# Mutating a nanobody against a DUF2171 protein

The starting design is a 121-residue nanobody modelled against a DUF2171 domain-containing protein from Hyphomicrobiales.

Target sequence: MASASQIREHMDVISSDKKTVGKVDHMEGTDKIKLTKQSSPDGQHHHFIPMSWVDHVDQHVHLNKSGADVTLHWQHGRQ

Starting nanobody: QWQLVESGGGLVQAGGSLRLSCTASGFISNLLVIGWYRQTAGNEREWVAFITARGRIYYADSVEGRFTISRDNAKNTVYLQMNSLKPEDTAVYYCAAITASSDGYGSEEYWGQGTPVTVSS

Backbone model:
Amino acid sequence: MASASQIREHMDVISSDKKTVGKVDHMEGTDKIKLTKQSSPDGQHHHFIPMSWVDHVDQHVHLNKSGADVTLHWQHGRQ
Amino acid sequence: QWQLVESGGGLVQAGGSLRLSCTASGFISNLLVIGWYRQTAGNEREWVAFITARGRIYYADSVEGRFTISRDNAKNTVYLQMNSLKPEDTAVYYCAAITASSDGYGSEEYWGQGTPVTVSS
């Protein structure tokens, strides 16, 4: 099981269908990964993905969701 | 207030083609994603294809290679070119946009009223 302590700044986030969907900015608490603004569809907002979407972590964060599912359902930033 | 209006649906034989259009009646501020969903009888809507604000394109596996989404910003229009149509593509096709809320928190979804497509065998 992946844990929040494995998630580090600048790691690539890779969808289940092997698309790069963003880069980690930092952990928001222990349950959400904040992605860089450059990861967002408009380049202007931070998006958040829950730890429940993480399948495993190596040099990259690997998700159990496809790139399309991530893009359509990730949380819009609050800051 | 702007609206999304679909057109181009109809009846077509299997193997045929249709081009759907989705026109916004005004400027879409804070656009994140725009694209197409479809709904068959007795099922939930499913996404078909969409374009992000910066131009990244996604297709559902069932249509990849057969459908092409494109956008004409000058006309505020998104197109879905549907080739090699199959009876399984029969559905009501909806245009949808997701925008960032103006206060920077959350998102809004906007939907067209749908355009029916029937593919006969």

Every structure and binding outcome here is computed, not measured. Numbering is sequential along each chain, with no antibody scheme applied.

The binder's framework W47 and CDR2 residues F50 and Y58 cover a target helix around A68, T71 and L72. Binder L32, T52, A53 and R54 gather at the target loop around P41 and D42, while R56 reaches target T20. From CDR3, A100 meets target H45 and Y105 meets target R78. Each candidate is built on and compared with the reference, the best design so far.

## L32I and R54K

With L32I and R54K, the binder ends up with worse predicted binding. In the reference, both positions lie against target P41 and D42, and R54 hydrogen-bonds to target Q38, S40 and P41. Lysine may not sustain that network, but the candidate has no reliable pose and neither mutation is isolated.

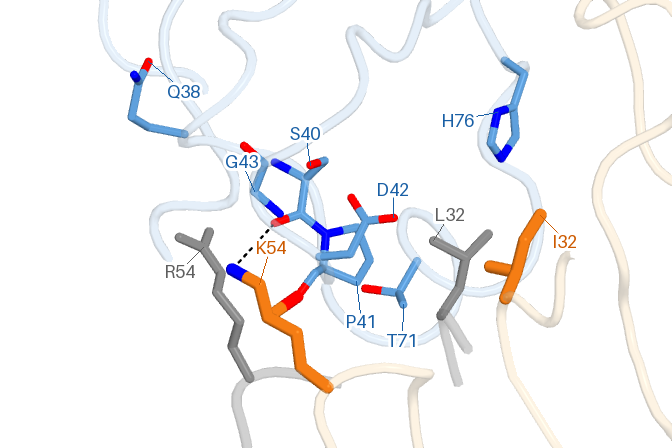
L32I and R54K near target Q38, S40, P41 and D42, with old side chains gray, new ones orange and target residues blue. These views use one predicted model apiece and draw its polar contacts as dashes; the text goes by what most predictions agree on, which may be fewer bonds.

## R56Y and Y105A

The variant carries R56Y and Y105A; predicted affinity falls. Binder R56 normally bonds to the backbone of target T20, and Y105 rests on target R78. Losing either could matter, though the new placement is uncertain.

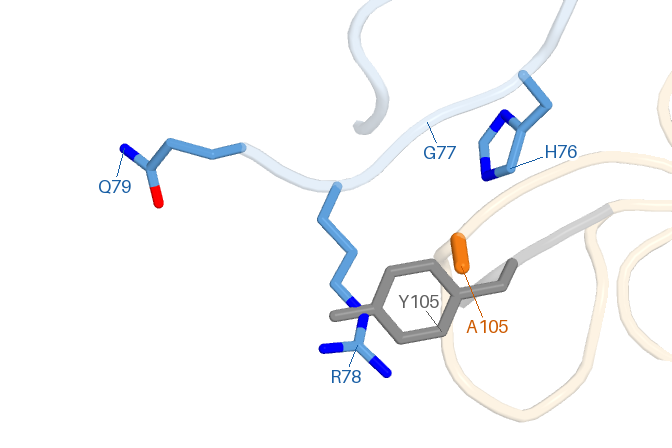
Y105A beside target H76, G77, R78 and Q79.

## Y58F and S107T

Think of Y58F with S107T as a predicted upgrade. F58 gives up the hydrogen bond to target T71 but packs against K19, G67, A68 and T71. Threonine, a methyl group larger than serine, reaches target H76 where S107 has no stable contact. Both mutations enter the reference.

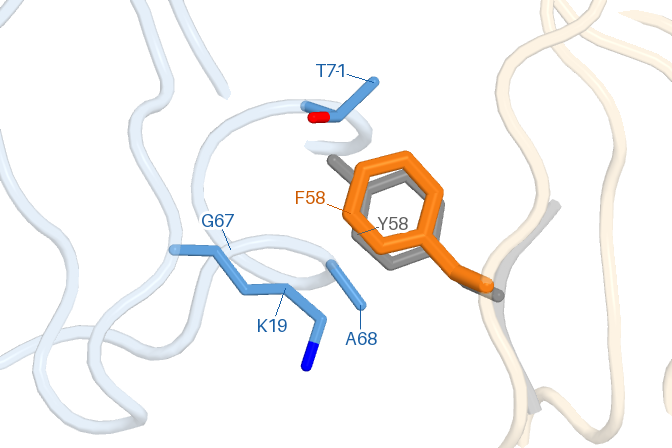
Y58F among target K19, G67, A68 and T71.

## L32N and T107L

As for L32N and T107L, the binder is expected to bind worse. Both original side chains touch target H76, and L32 also meets target D42. A polar asparagine may pack less well than leucine, but there is no dependable pose to confirm this or clear T107L.

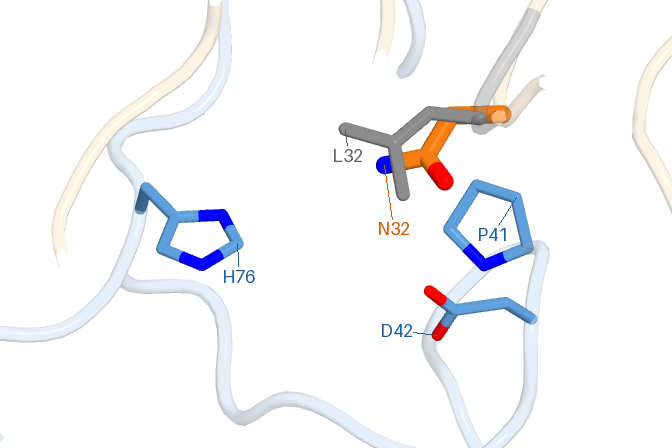
L32N near target P41, D42 and H76.

## F58Q and G104Q

F58Q and G104Q go onto the binder; computed affinity drops sharply. The first removes the ring lying against target K19 and the helix. The second adds bulk where glycine only grazes target H76, G77 and R78. Lost packing and crowding are both plausible, with the pose unresolved.

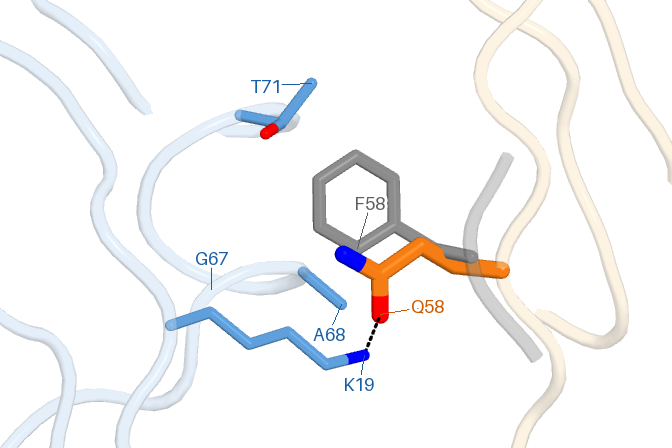
F58Q beside target K19, G67, A68 and T71.

## F58Y

Think of F58Y as neutral for predicted binding. The hydroxyl restores the hydrogen bond to target T71, and the ring still covers K19, G67 and A68. The hydroxyl therefore seems dispensable, which points to S107T as the source of the earlier gain. The reference keeps F58.

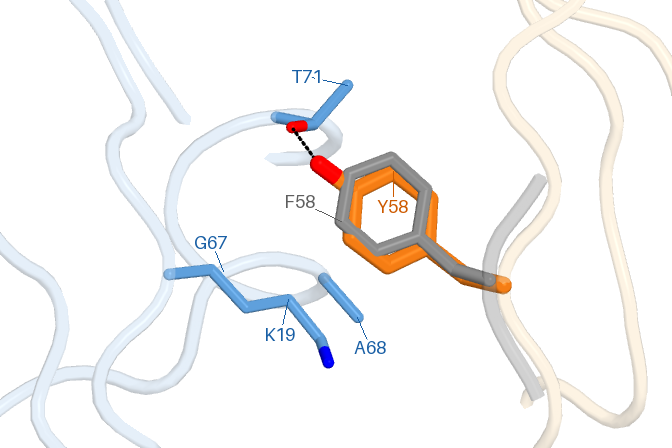
F58Y with target K19, G67, A68 and T71.

## R56Q and T107L

With R56Q and T107L, modelled binding ends up worse. The shorter Q56 loses the bond to target T20's backbone, while L107 still touches target H76. The lost bond is the visible suspect, although leucine may also fit less well than threonine.

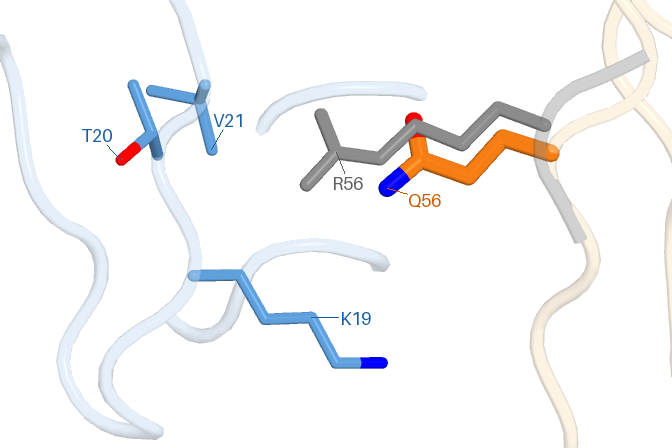
R56Q near target K19, T20 and V21.

## R54S and G106Y

This variant carries R54S and G106Y; predicted affinity falls far below the reference. Serine lacks arginine's reach toward target Q38's backbone, and tyrosine puts a large ring where glycine just brushes target H76. Either could disrupt the fit, and no trustworthy pose emerges.

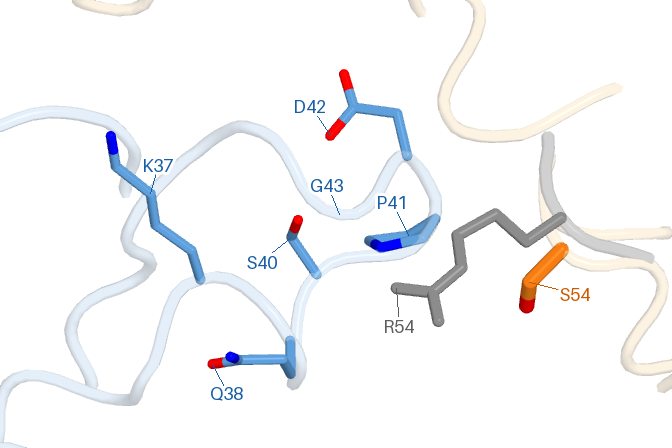
R54S beside target Q38, S40, P41 and D42.

## L32Y

Think of L32Y as a predicted downgrade. Leucine touches target D42 and H76. Tyrosine keeps these, adds P41, H45 and H47, and hydrogen-bonds to H76. The richer contacts do not explain the loss, a reminder that touching more of the target need not help.

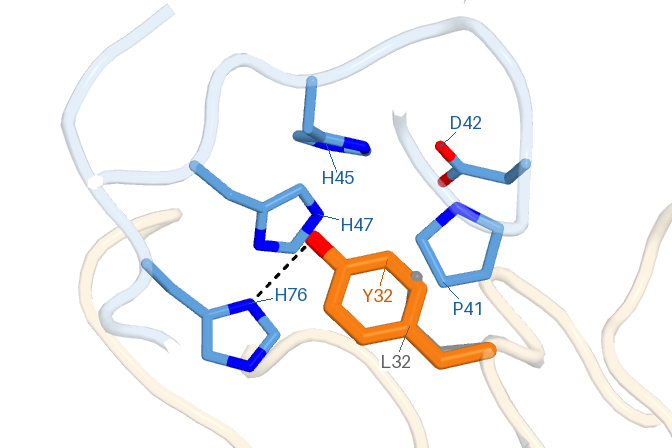
L32Y among target P41, D42, H45, H47 and H76.

## T52N and R56Q

As for T52N and R56Q, the binder is predicted to bind far worse. Binder T52 normally packs against target P41, and R56 holds target T20's backbone. Weakening both CDR2 contacts may explain the drop, but the candidate cannot be placed with confidence.

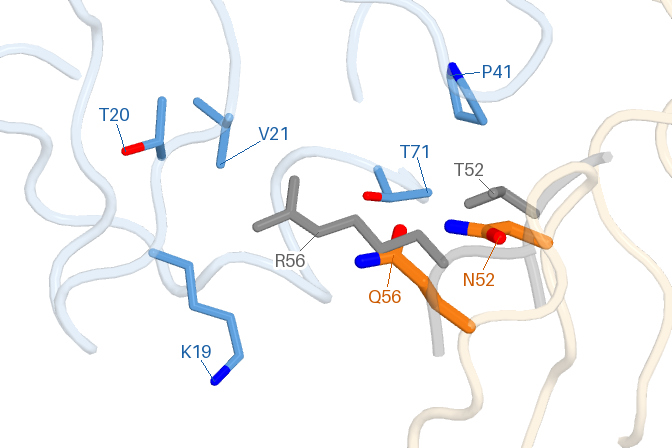
T52N and R56Q with target K19, T20, V21 and P41.

## A100Y

A100Y goes onto the binder; computed affinity rises. Alanine only skims target H45 and H76, whereas tyrosine packs against D42, H45 and H47 and hydrogen-bonds to H47. Binder R54 gains a bond to target P41's backbone, while L32 leaves target D42 and H76. This histidine-rich patch appears to accept a tyrosine better from position 100 than from 32. Y100 joins the reference.

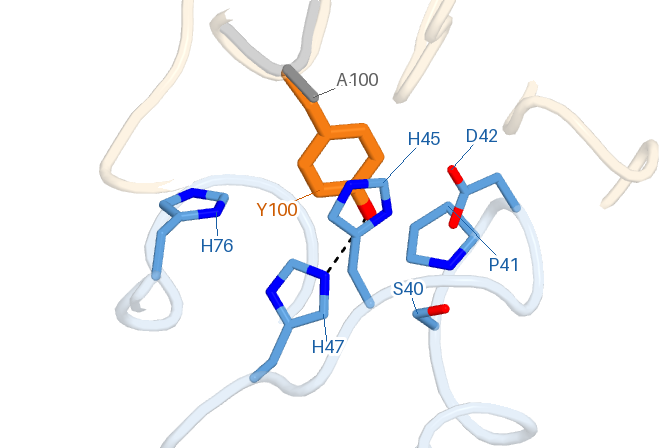
A100Y among target D42, H45, H47 and H76.

## R54K and G106D

Think of R54K with G106D as a downgrade in the model. Arginine's branched guanidinium bonds to the backbone of target Q38, S40 and P41, but lysine's amine keeps only Q38. The bond between the main chains at target P41 survives. Binder D106 also loses glycine's light touch on target H76, so the cost may be shared.

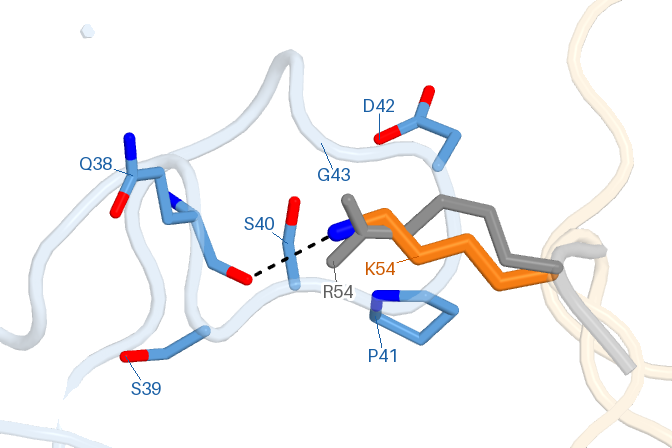
R54K alongside target Q38, S40, P41 and D42.

## R54K and D103Y

With R54K and D103Y, predicted binding ends up worse. K54 again loses the side-chain bonds to target S40 and P41. Position 103 has no stable contact in either form, yet target H76 trades packing with binder T107 for a bond to G106's backbone, suggesting a CDR3 shift.

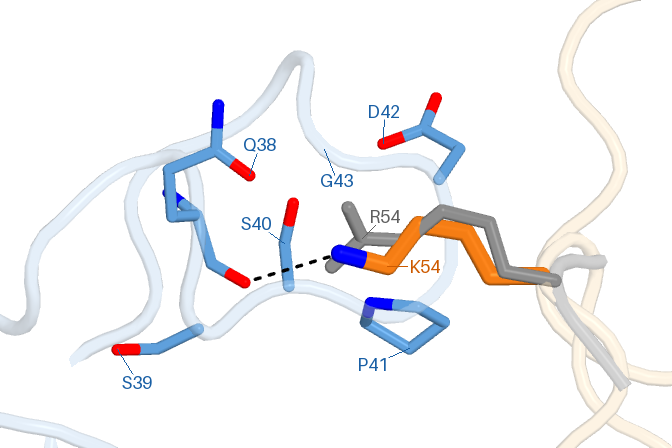
R54K near target Q38, S40, P41 and D42.

## F50S

The variant is F50S; expected affinity drops steeply. Phenylalanine covers target A68, T71 and L72, a largely nonpolar helix face. Small, polar serine probably leaves that surface uncovered, and the model finds no convincing pose.

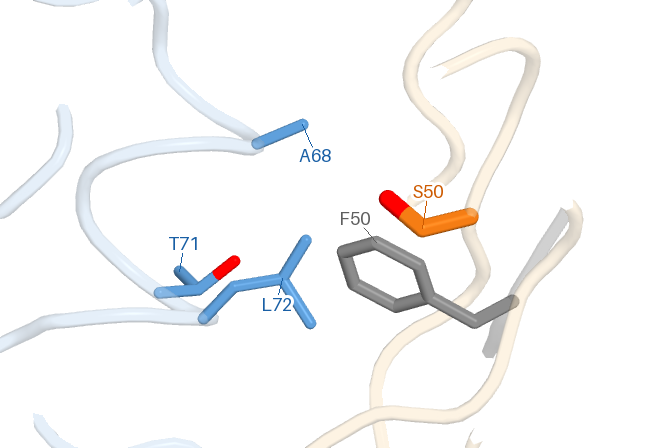
F50S facing target A68, T71 and L72.

## T107E and E109R

Think of T107E with E109R as an upgrade to predicted binding. E107 keeps the packing against target H76 and adds a hydrogen bond, a natural pairing of carboxylate and imidazole. R109 bonds to target L72's backbone, where E109 has no lasting contact; arginine can donate to a carbonyl, as a carboxylate cannot. Binder Y100 also settles against target H76. Neither mutation is isolated, and both enter the reference.

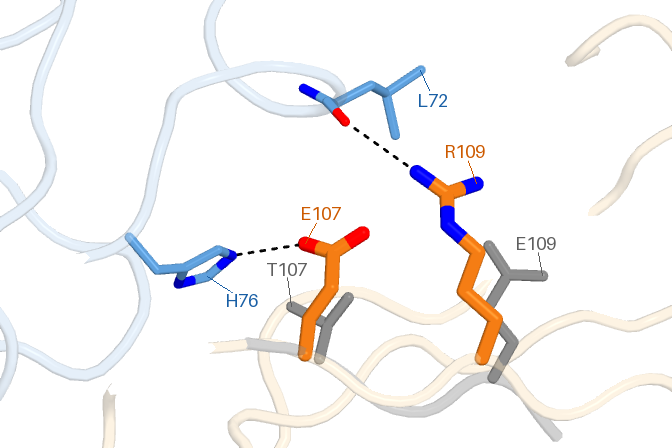
T107E and E109R with target L72 and H76.

## D103Y

As for D103Y, the binder is modelled to bind far worse. Neither side chain holds the target, but binder E107 loses its hydrogen bond to target H76, which bonds to G106's backbone instead. Aspartate may help indirectly by maintaining the shape of CDR3.

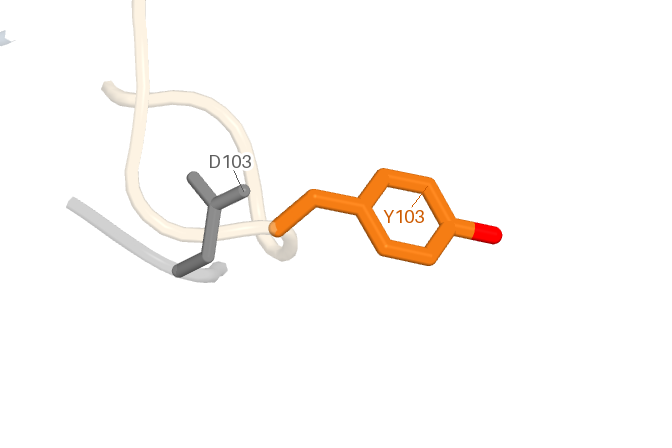
D103Y, with no target residue close enough to draw.

## R54K and D103Y with E107 and R109 present

R54K and D103Y go onto the updated reference; predicted affinity falls sharply. K54 loses all of arginine's side-chain bonds to the target loop, and E107 again loses its bond to target H76. D103Y alone causes a large drop, so lysine's share is unclear.

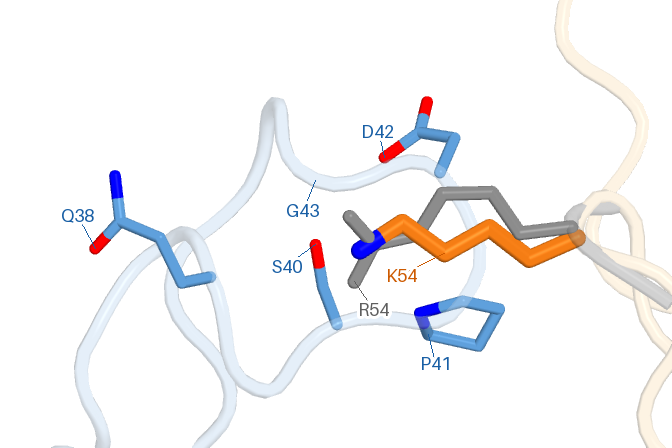
R54K beside target Q38, S40, P41 and D42.

## Y100K and Y105R

Think of Y100K with Y105R as a large predicted downgrade. K100 retains only target H45, losing D42, H47 and H76. R105 merely grazes target H76, where Y105 lies along G77 and R78 and bonds to R78. Flexible cations seem poor substitutes for rings beside histidines and arginine, though the individual effects are unknown.

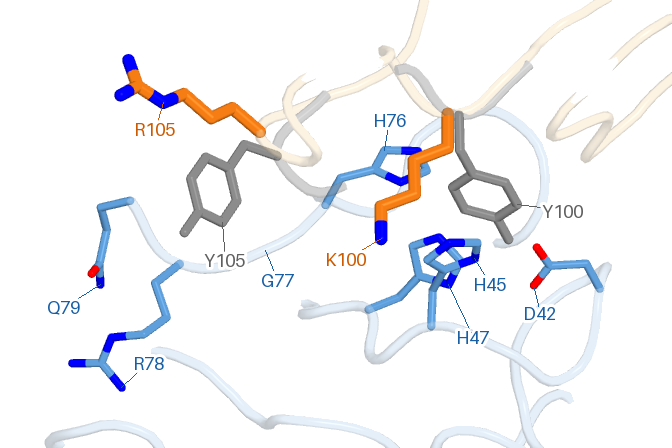
Y100K and Y105R near target D42, H45, H47, H76 and R78.

## G106D

With G106D alone, computed binding ends up far worse. The light contact with target H76 disappears, binder Y100 loses its packing on target D42 and bond to H47, and R54 loses its side-chain bond to target P41. Glycine's size or flexibility probably lets CDR3 seat properly.

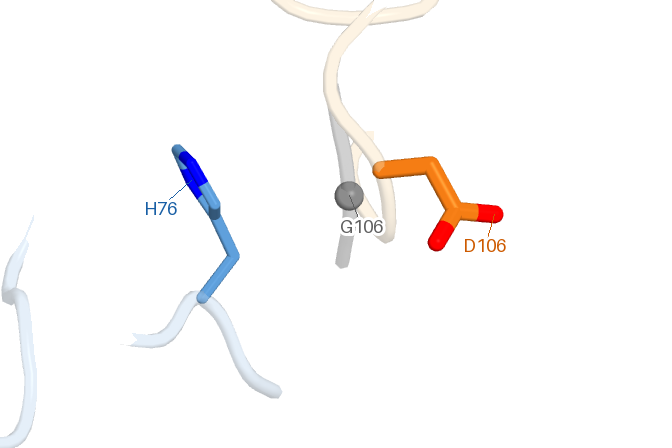
G106D near target H76.

## The resulting design

The best design carries Y58F, A100Y, S107E (by way of threonine) and E109R. It is predicted to bind far better than the start, with a confidently modelled interface.

Final sequence: QWQLVESGGGLVQAGGSLRLSCTASGFISNLLVIGWYRQTAGNEREWVAFITARGRIFYADSVEGRFTISRDNAKNTVYLQMNSLKPEDTAVYYCAAITYSSDGYGEERYWGQGTPVTVSS

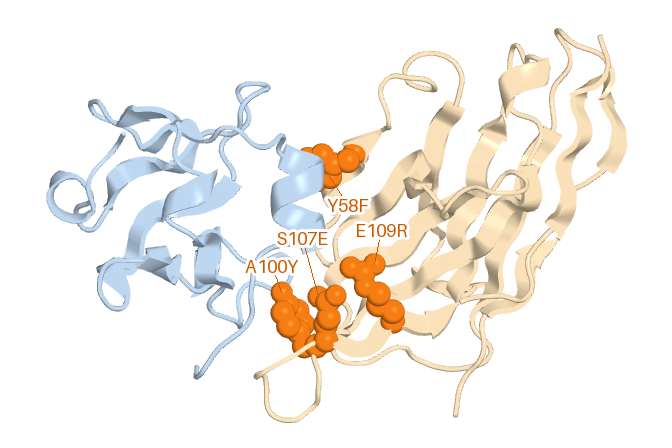
The final complex, with the target pale blue, the binder pale orange and side chains that differ from the start as orange spheres.

## What this target wants

The predictions favor aromatic cover over the target helix, supplied by binder W47, F50 and either phenylalanine or tyrosine at 58. They also favor arginines that reach exposed target backbone: R54 at Q38, S40 and P41, R56 at T20, and R109 at L72, although these are only tested in paired mutations.

In CDR3, the favored arrangement puts Y100 against target H45 and H47, E107 against target H76, and Y105 along target R78. Binder D103 and G106 are worth keeping despite little direct contact, probably for loop shape. The predictions discourage tyrosine at 32 or 103, aspartate at 106, shorter replacements for the CDR2 arginines, and trading interface rings for small polar or charged side chains.